Biochemist: The starting design is a 63-residue minibinder with this sequence: GLTIKEALKKLIKEELFDKNGKLDRGRLKAYLQMAGVYIPAFEFERLTDNPTLEEVYKFIDDN

Its target is a bacterial bifunctional deaminase-reductase C-terminal domain-containing protein from Actinomycetes, possibly just one domain: MRSLVYYVAVSLDGRIAGPEGQYDFYPVDEEYSRQMNEEWGDGLPTGLHEALGITPPRTKWDTVVMGTTTYRIGSDVGVTDPYAHLRTIVYSRSLDPADFPAVEVVAEDPVEHMRALKQEEGGDIWLCGGGTLAAALAPEVDRLALKIYPVTAGDGVPLFAGGFAPQQWKLVSHRAFDIGVILAQYERA

Folding the sequences together gives this model.
Amino acid sequence: MRSLVYYVAVSLDGRIAGPEGQYDFYPVDEEYSRQMNEEWGDGLPTGLHEALGITPPRTKWDTVVMGTTTYRIGSDVGVTDPYAHLRTIVYSRSLDPADFPAVEVVAEDPVEHMRALKQEEGGDIWLCGGGTLAAALAPEVDRLALKIYPVTAGDGVPLFAGGFAPQQWKLVSHRAFDIGVILAQYERA
Amino acid sequence: GLTIKEALKKLIKEELFDKNGKLDRGRLKAYLQMAGVYIPAFEFERLTDNPTLEEVYKFIDDN
Repeated sequence: MRSLVYYVAVSLDGRIAGPEGQYDFYPVDEEYSRQMNEEWGDGLPTGLHEALGITPPRTKWDTVVMGTTTYRIGSDVGVTDPYAHLRTIVYSRSLDPADFPAVEVVAEDPVEHMRALKQEEGGDIWLCGGGTLAAALAPEVDRLALKIYPVTAGDGVPLFAGGFAPQQWKLVSHRAFDIGVILAQYERA
Repeated sequence: GLTIKEALKKLIKEELFDKNGKLDRGRLKAYLQMAGVYIPAFEFERLTDNPTLEEVYKFIDDN
């Protein structure tokens, strides 16, 4: 059965973006990027893969799902299929599928659609974001892959934007980087 | 393979300048975000409205 993996950058205080969608406060450097790209290249835009030496087989996932706000980061500026190496599904009631032929626009309930998708044959599924979709899909998330950055945002988009609903997770692995990022992977307890 | 900065420079050269030699700043911001190259907004404000390819390369190298 395919796993839904929430792979995302997050601040120490649990924010995936600033209140206006800001993302520019996460520290990075070349060595950190090199190490992440080597293992997690499936989460990088397709147009960078050849130059980075990222080649088949793809090992993390074959499908990416996202909400409207996340998709618009690229689509508003004409980047409509940034992850062409993946099947892209956009959960949206506001986007017209005819306007975005490069991806699958799904107006149906994300939870019901995701349950059916997990029963198909295929690789794992990357939940790209954002916080509203993550909250809606929270019962369906099988694994967390959190890039925990050494920064506090104070305010912003929470990792899960839903109401109070505690869930338990089992730590599977962790890795610390010199810039202070911790990559922590969890599975549902 | 190339570093993430070198890969971005290749993408910029091949895809992000229009036929008039003007940088598509919106697409640049989108690709930097998706690639995990997080450049502060105030640094973007320091990049001129109509930079040369070499100026964009230096901007990438410096950040």

How does the binder sit?

Structural biologist: Every structure and outcome here is predicted, and none is measured. On binder helix 1, I4, A7, L8 and L11 cover target L48 and L52. On helix 2, R27, Y31, Q33 and M34 meet a largely hydrophobic surface including target P45, I73, V77, V79 and P82. Binder loop residue Y38 lies against target Y23, D24, Y26 and V28.

Biochemist: What does V37I do in that loop?

Structural biologist: Computed binding goes down. V37 has no steady target contact, and the larger isoleucine only grazes target V28, which neighbouring binder Y38 loses. The start remains our baseline, the best design so far.

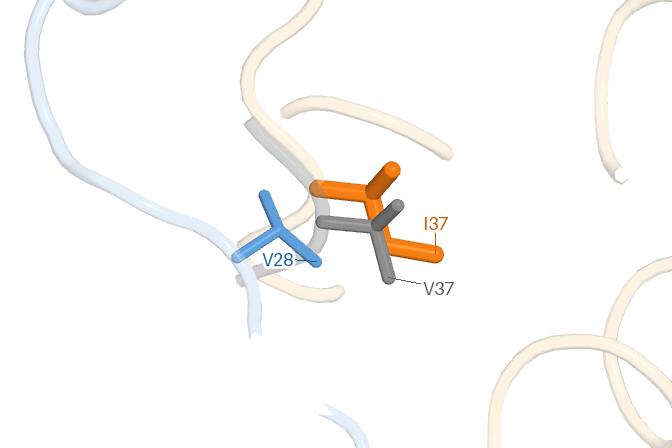
V37I near target V28, with the old side chain gray, the new one orange and the target blue. Each close-up shows one of several predicted models, with close polar atoms joined by dashes; a bond that most other predictions lack is treated as absent in the text.

Biochemist: What about A7L in helix 1, with G26W and R27M in helix 2?

Structural biologist: That design is far less likely to bind, by the model, and is dropped. Beforehand, A7 touches target L52, G26 skims V77, and R27 rests on V77 and V79. Afterwards, the binder cannot be placed reliably. Added bulk may crowd the interface, but no single edit can be blamed.

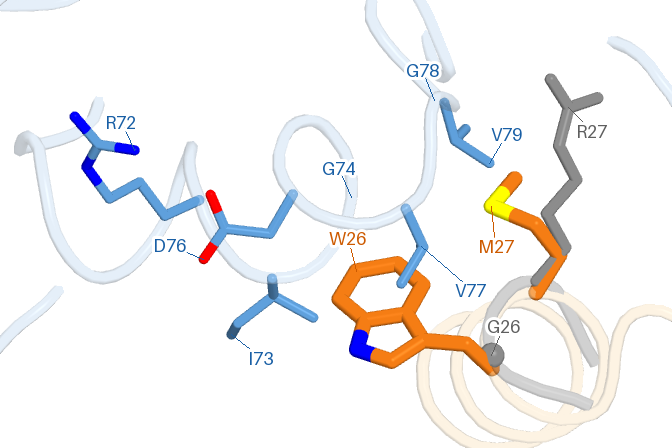
R27M and G26W, overlaid on the earlier pose, near target I73, V77 and V79.

Biochemist: And L32E, in helix 2?

Structural biologist: It is predicted to improve binding and becomes the baseline. Leucine has no steady partner, while glutamate brushes target Y23. The whole binder shifts: I4, A7 and L8 gain target G53, E50 and A51 respectively, while L2 loses target A51 and I4 loses L52. The benefit may come from this reseating.

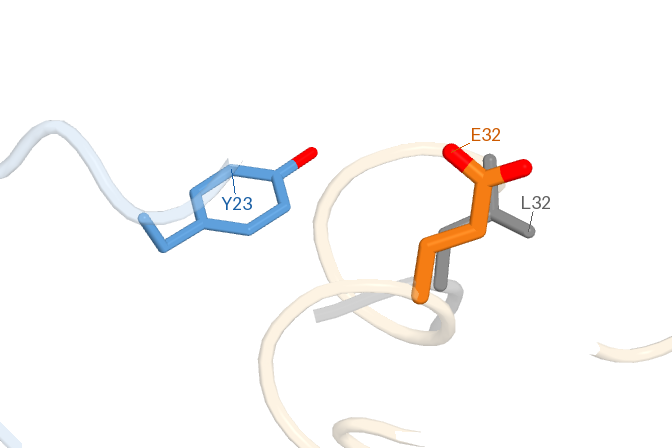
L32E beside target Y23.

Biochemist: The next step pairs I4Q and L11F, in helix 1.

Structural biologist: Computed binding goes up, and both are kept. Q4 retains target G53 and adds L52. F11 extends leucine's contact with target G47 to L48 and A51, plausibly because a ring covers more hydrophobic surface. Binder R27 also gains a hydrogen bond to the backbone of target G78. The two edits' contributions cannot be separated.

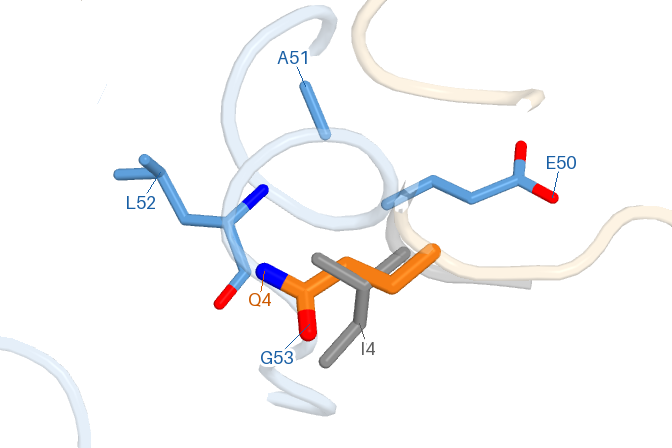
I4Q near target E50, A51, L52 and G53.

Biochemist: How do I12T in helix 1, G26D and V37I fare?

Structural biologist: They are predicted to impair binding, so the baseline stays. Position 12 remains off the interface, and D26, like glycine, hardly reaches target V77. Position 37, now against target S33, adds L44, while target A51 trades binder F11 for Q4. These contacts don't explain the decline.

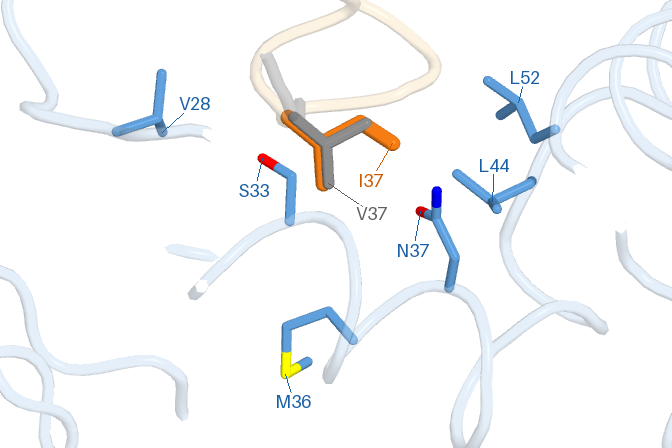
V37I among target S33, L44 and L52.

Biochemist: Suppose V37I comes with L47E, in helix 3?

Structural biologist: Computed binding falls, and neither is kept. I37 again adds target L44 to S33. Position 47 has no steady target contact either way, so losing leucine might instead affect the binder's own fold.

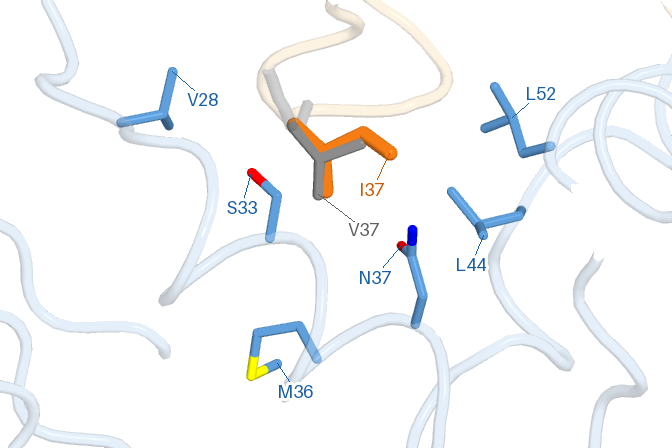
V37I with target S33 and L44 nearby.

Biochemist: And V37I alone, on this baseline?

Structural biologist: Predicted binding is about unchanged, and the baseline stands. Reaching target L44 brings no evident benefit by itself. That points to the accompanying edits as the cost in the previous two steps.

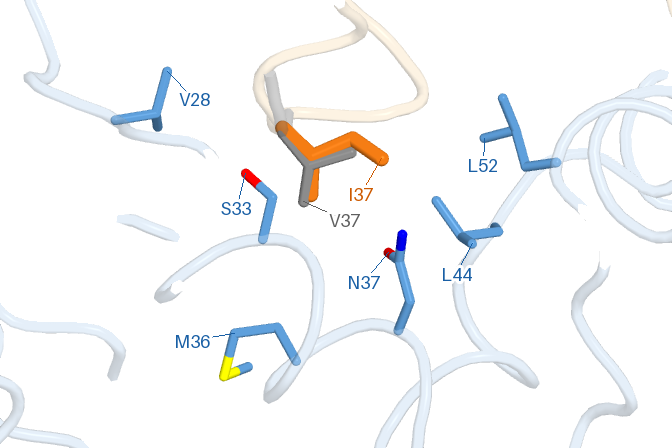
V37I facing target S33, M36 and L44.

Biochemist: What about V37I with E45M and R46E, in helix 3?

Structural biologist: This design is more likely to bind, by the model, and all three edits enter the baseline. I37 touches target L44 and L52 as well as S33. Binder L2 gains a backbone hydrogen bond to target E50, and binder Q4 and A7 gain A51, though other contacts go, including binder M34's with target P45. Positions 45 and 46 have no steady target contact before or after, so their influence is presumably indirect.

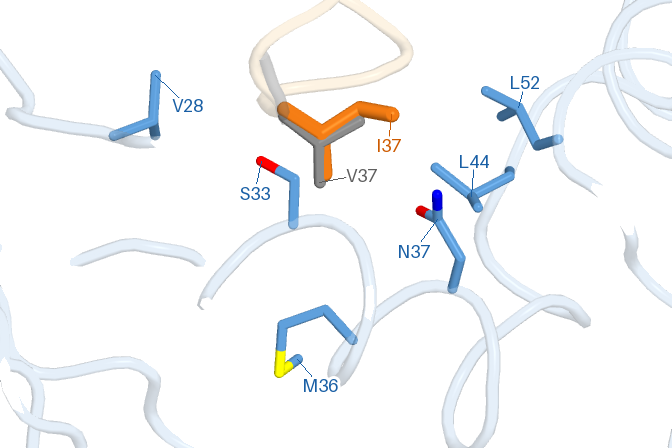
V37I alongside target S33, L44 and L52.

Biochemist: What does M34L do in helix 2?

Structural biologist: Computed binding holds about level, so methionine stays. Leucine keeps target P82 and adds I73, suggesting this site accepts another hydrophobic shape.

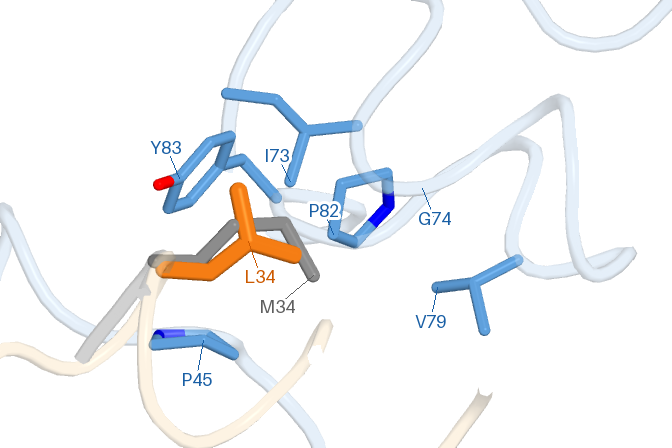
M34L near target P45, I73 and P82.

Biochemist: And Y31M in helix 2, with I39R in the loop?

Structural biologist: They are predicted to impair binding severely and are discarded. M31 keeps tyrosine's contact with target P45 but swaps V79 for L48. I39 lies on target L48 and L52, whereas arginine keeps only L52. Either losing the ring or putting charge against leucines could be costly.

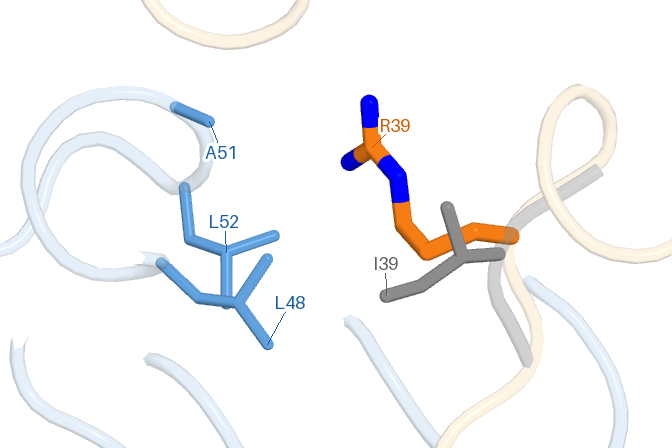
I39R beside target L48, A51 and L52.

Biochemist: How about A7Q with R27A?

Structural biologist: Computed binding goes down, leaving the baseline in place. R27 lies along target V77 and V79 and hydrogen-bonds to the V77 backbone; alanine scarcely reaches V77. Q7 keeps target E50 but loses A51, and binder L2's hydrogen bond disappears. Either edit could be responsible.

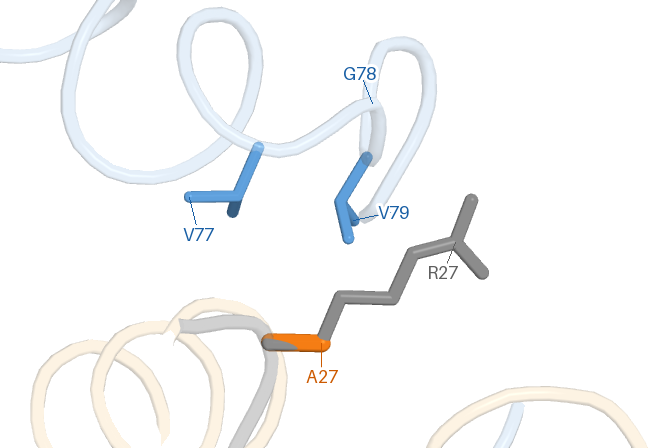
R27A near target V77, G78 and V79.

Biochemist: Next, L8I in helix 1 and Y38N in the loop?

Structural biologist: The model makes binding less likely, so neither carries forward. Position 8 touches target A51 either way. N38 retains target D29, E30 and the backbone hydrogen bond to S33, but loses V28, while binder I39 loses target L52. Reduced hydrophobic contact is a plausible cause.

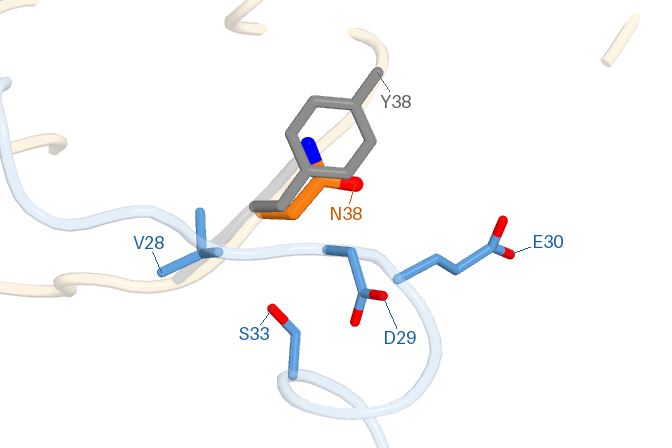
Y38N with target V28, D29, E30 and S33.

Biochemist: What happens with Y31R alone?

Structural biologist: Computed binding drops sharply, and tyrosine stays. Y31 spans target P45 and V79, but arginine holds only V79. Binder Q4 and A7 also lose their packing against target A51. I infer that this nonpolar patch suits a ring much better than a flexible, charged chain.

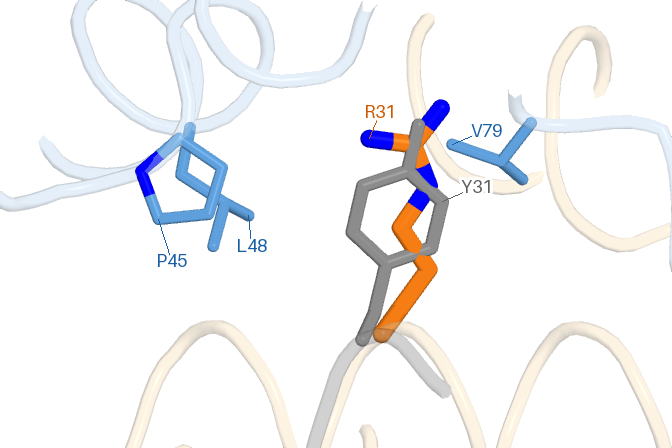
Y31R among target P45, L48 and V79.

Biochemist: And M34D?

Structural biologist: It is predicted to impair binding greatly and is dropped. Aspartate gives up target P82 and only skims G43 and L44, while binder I37 loses target S33 and L52. Since leucine is tolerated, the likely problem is a short, charged side chain in a hydrophobic site.

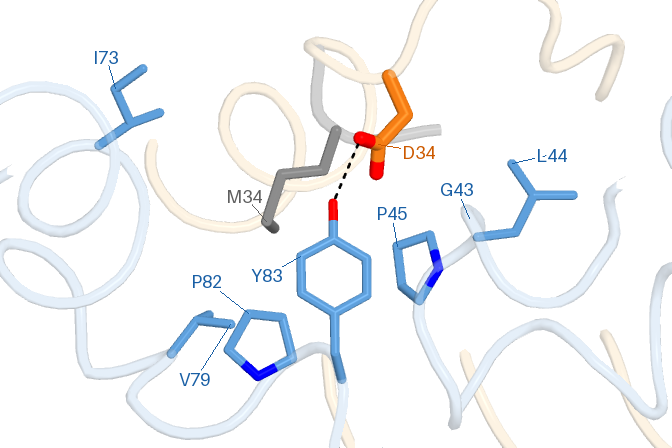
M34D near target G43, L44 and P82.

Biochemist: What about G1A and L2Y at the N-terminus, with M34I?

Structural biologist: Predicted binding hardly moves, so the baseline holds. A1 loses glycine's faint touch on target E50, and Y2 loses the hydrogen bond there. I34 keeps target P82 and adds P45, I73 and Y83. Gains and losses may cancel, or each may matter little.

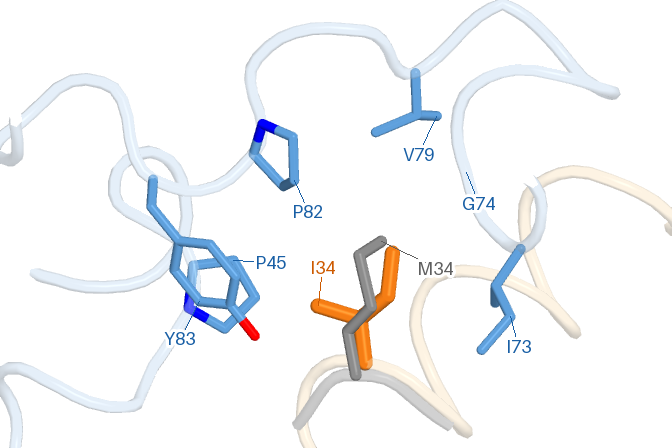
M34I amid target P45, I73, P82 and Y83.

Biochemist: How do A7I, R27V and I37L do together?

Structural biologist: Computed binding declines, and none is kept. I7 loses target A51, and V27 loses target V79 and the hydrogen bond to V77. L37 exchanges target L52 for Y32 and M36. The losses resemble those with A7Q and R27A, though no edit is isolated.

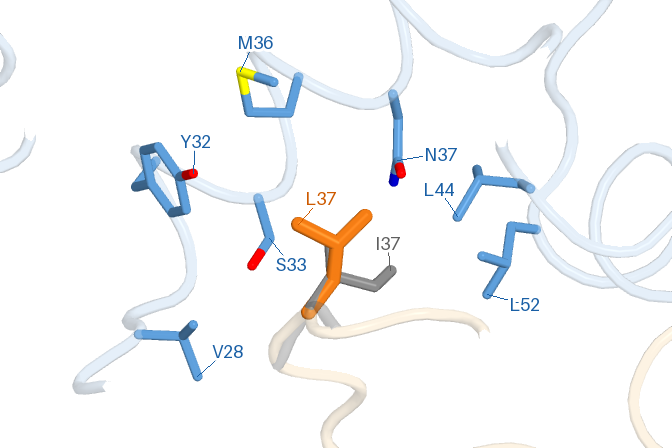
I37L near target Y32, S33, M36, L44 and L52.

Biochemist: And L8I with R27L?

Structural biologist: Binding is less likely, by the model, and the baseline is unchanged. I8 keeps target A51. L27 still touches target V77 but loses V79, and its side chain cannot donate arginine's hydrogen bond. That may be the cost, although L8I could contribute.

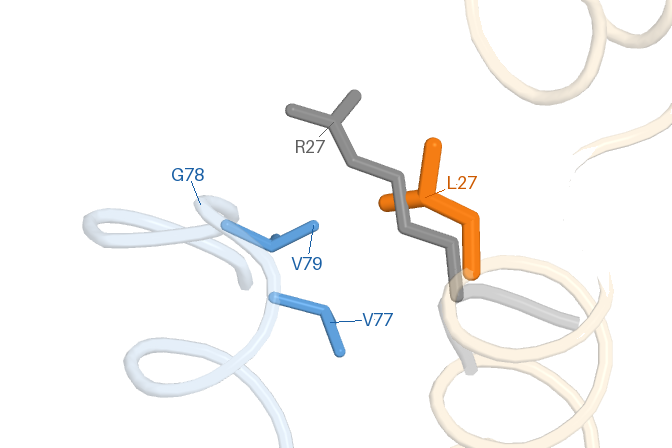
R27L beside target V77, G78 and V79.

Biochemist: What about A7E, with A30R and Q33R in helix 2?

Structural biologist: Together they are predicted to impair binding and are dropped. R30 keeps target I73, adding a hydrogen bond to its backbone and contact with V77. R33 keeps glutamine's partners, target Y23 and I73. But E7 loses target A51 and puts negative charge beside E50, so repulsion may outweigh any gain.

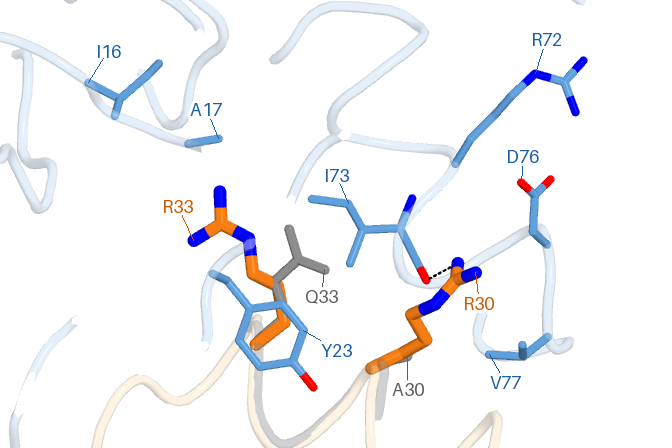
Q33R and A30R near target Y23, I73 and V77.

Biochemist: Which design is best overall?

Structural biologist: The one carrying I4Q, L11F, L32E, V37I, E45M and R46E. It has a confidently predicted interface and is far more likely to bind than the start, by the model: GLTQKEALKKFIKEELFDKNGKLDRGRLKAYEQMAGIYIPAFEFMELTDNPTLEEVYKFIDDN

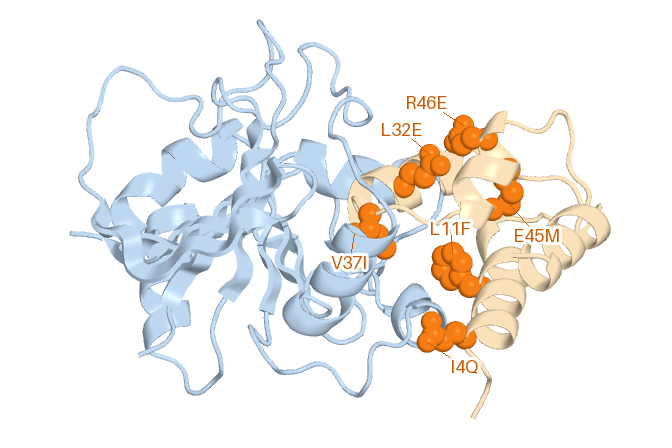
The final complex, with the target pale blue, the binder pale orange and side chains differing from the start as orange spheres.

Biochemist: So what does this target want from a binder?

Structural biologist: Most clearly, the predictions favor hydrophobic contact from helix 2: tyrosine at 31 across target P45 and V79, and a nonpolar side chain such as methionine or leucine at 34 against target P82. They also prefer glutamate to leucine at 32, where it ends up hydrogen-bonded to target Y23.

Combined edits give softer support to binder R27 at the backbone of target V77, Q4 and a small A7 by target A51, F11 and I39 on target L48, and Y38 on target V28. Binder I37 is favored only together with E45M and R46E.

Above all, the predictions argue against arginine at 31 and aspartate at 34. More tentatively, they discourage charge at 39, shorter nonpolar residues at 27, and bulk or negative charge at 7 beside target E50.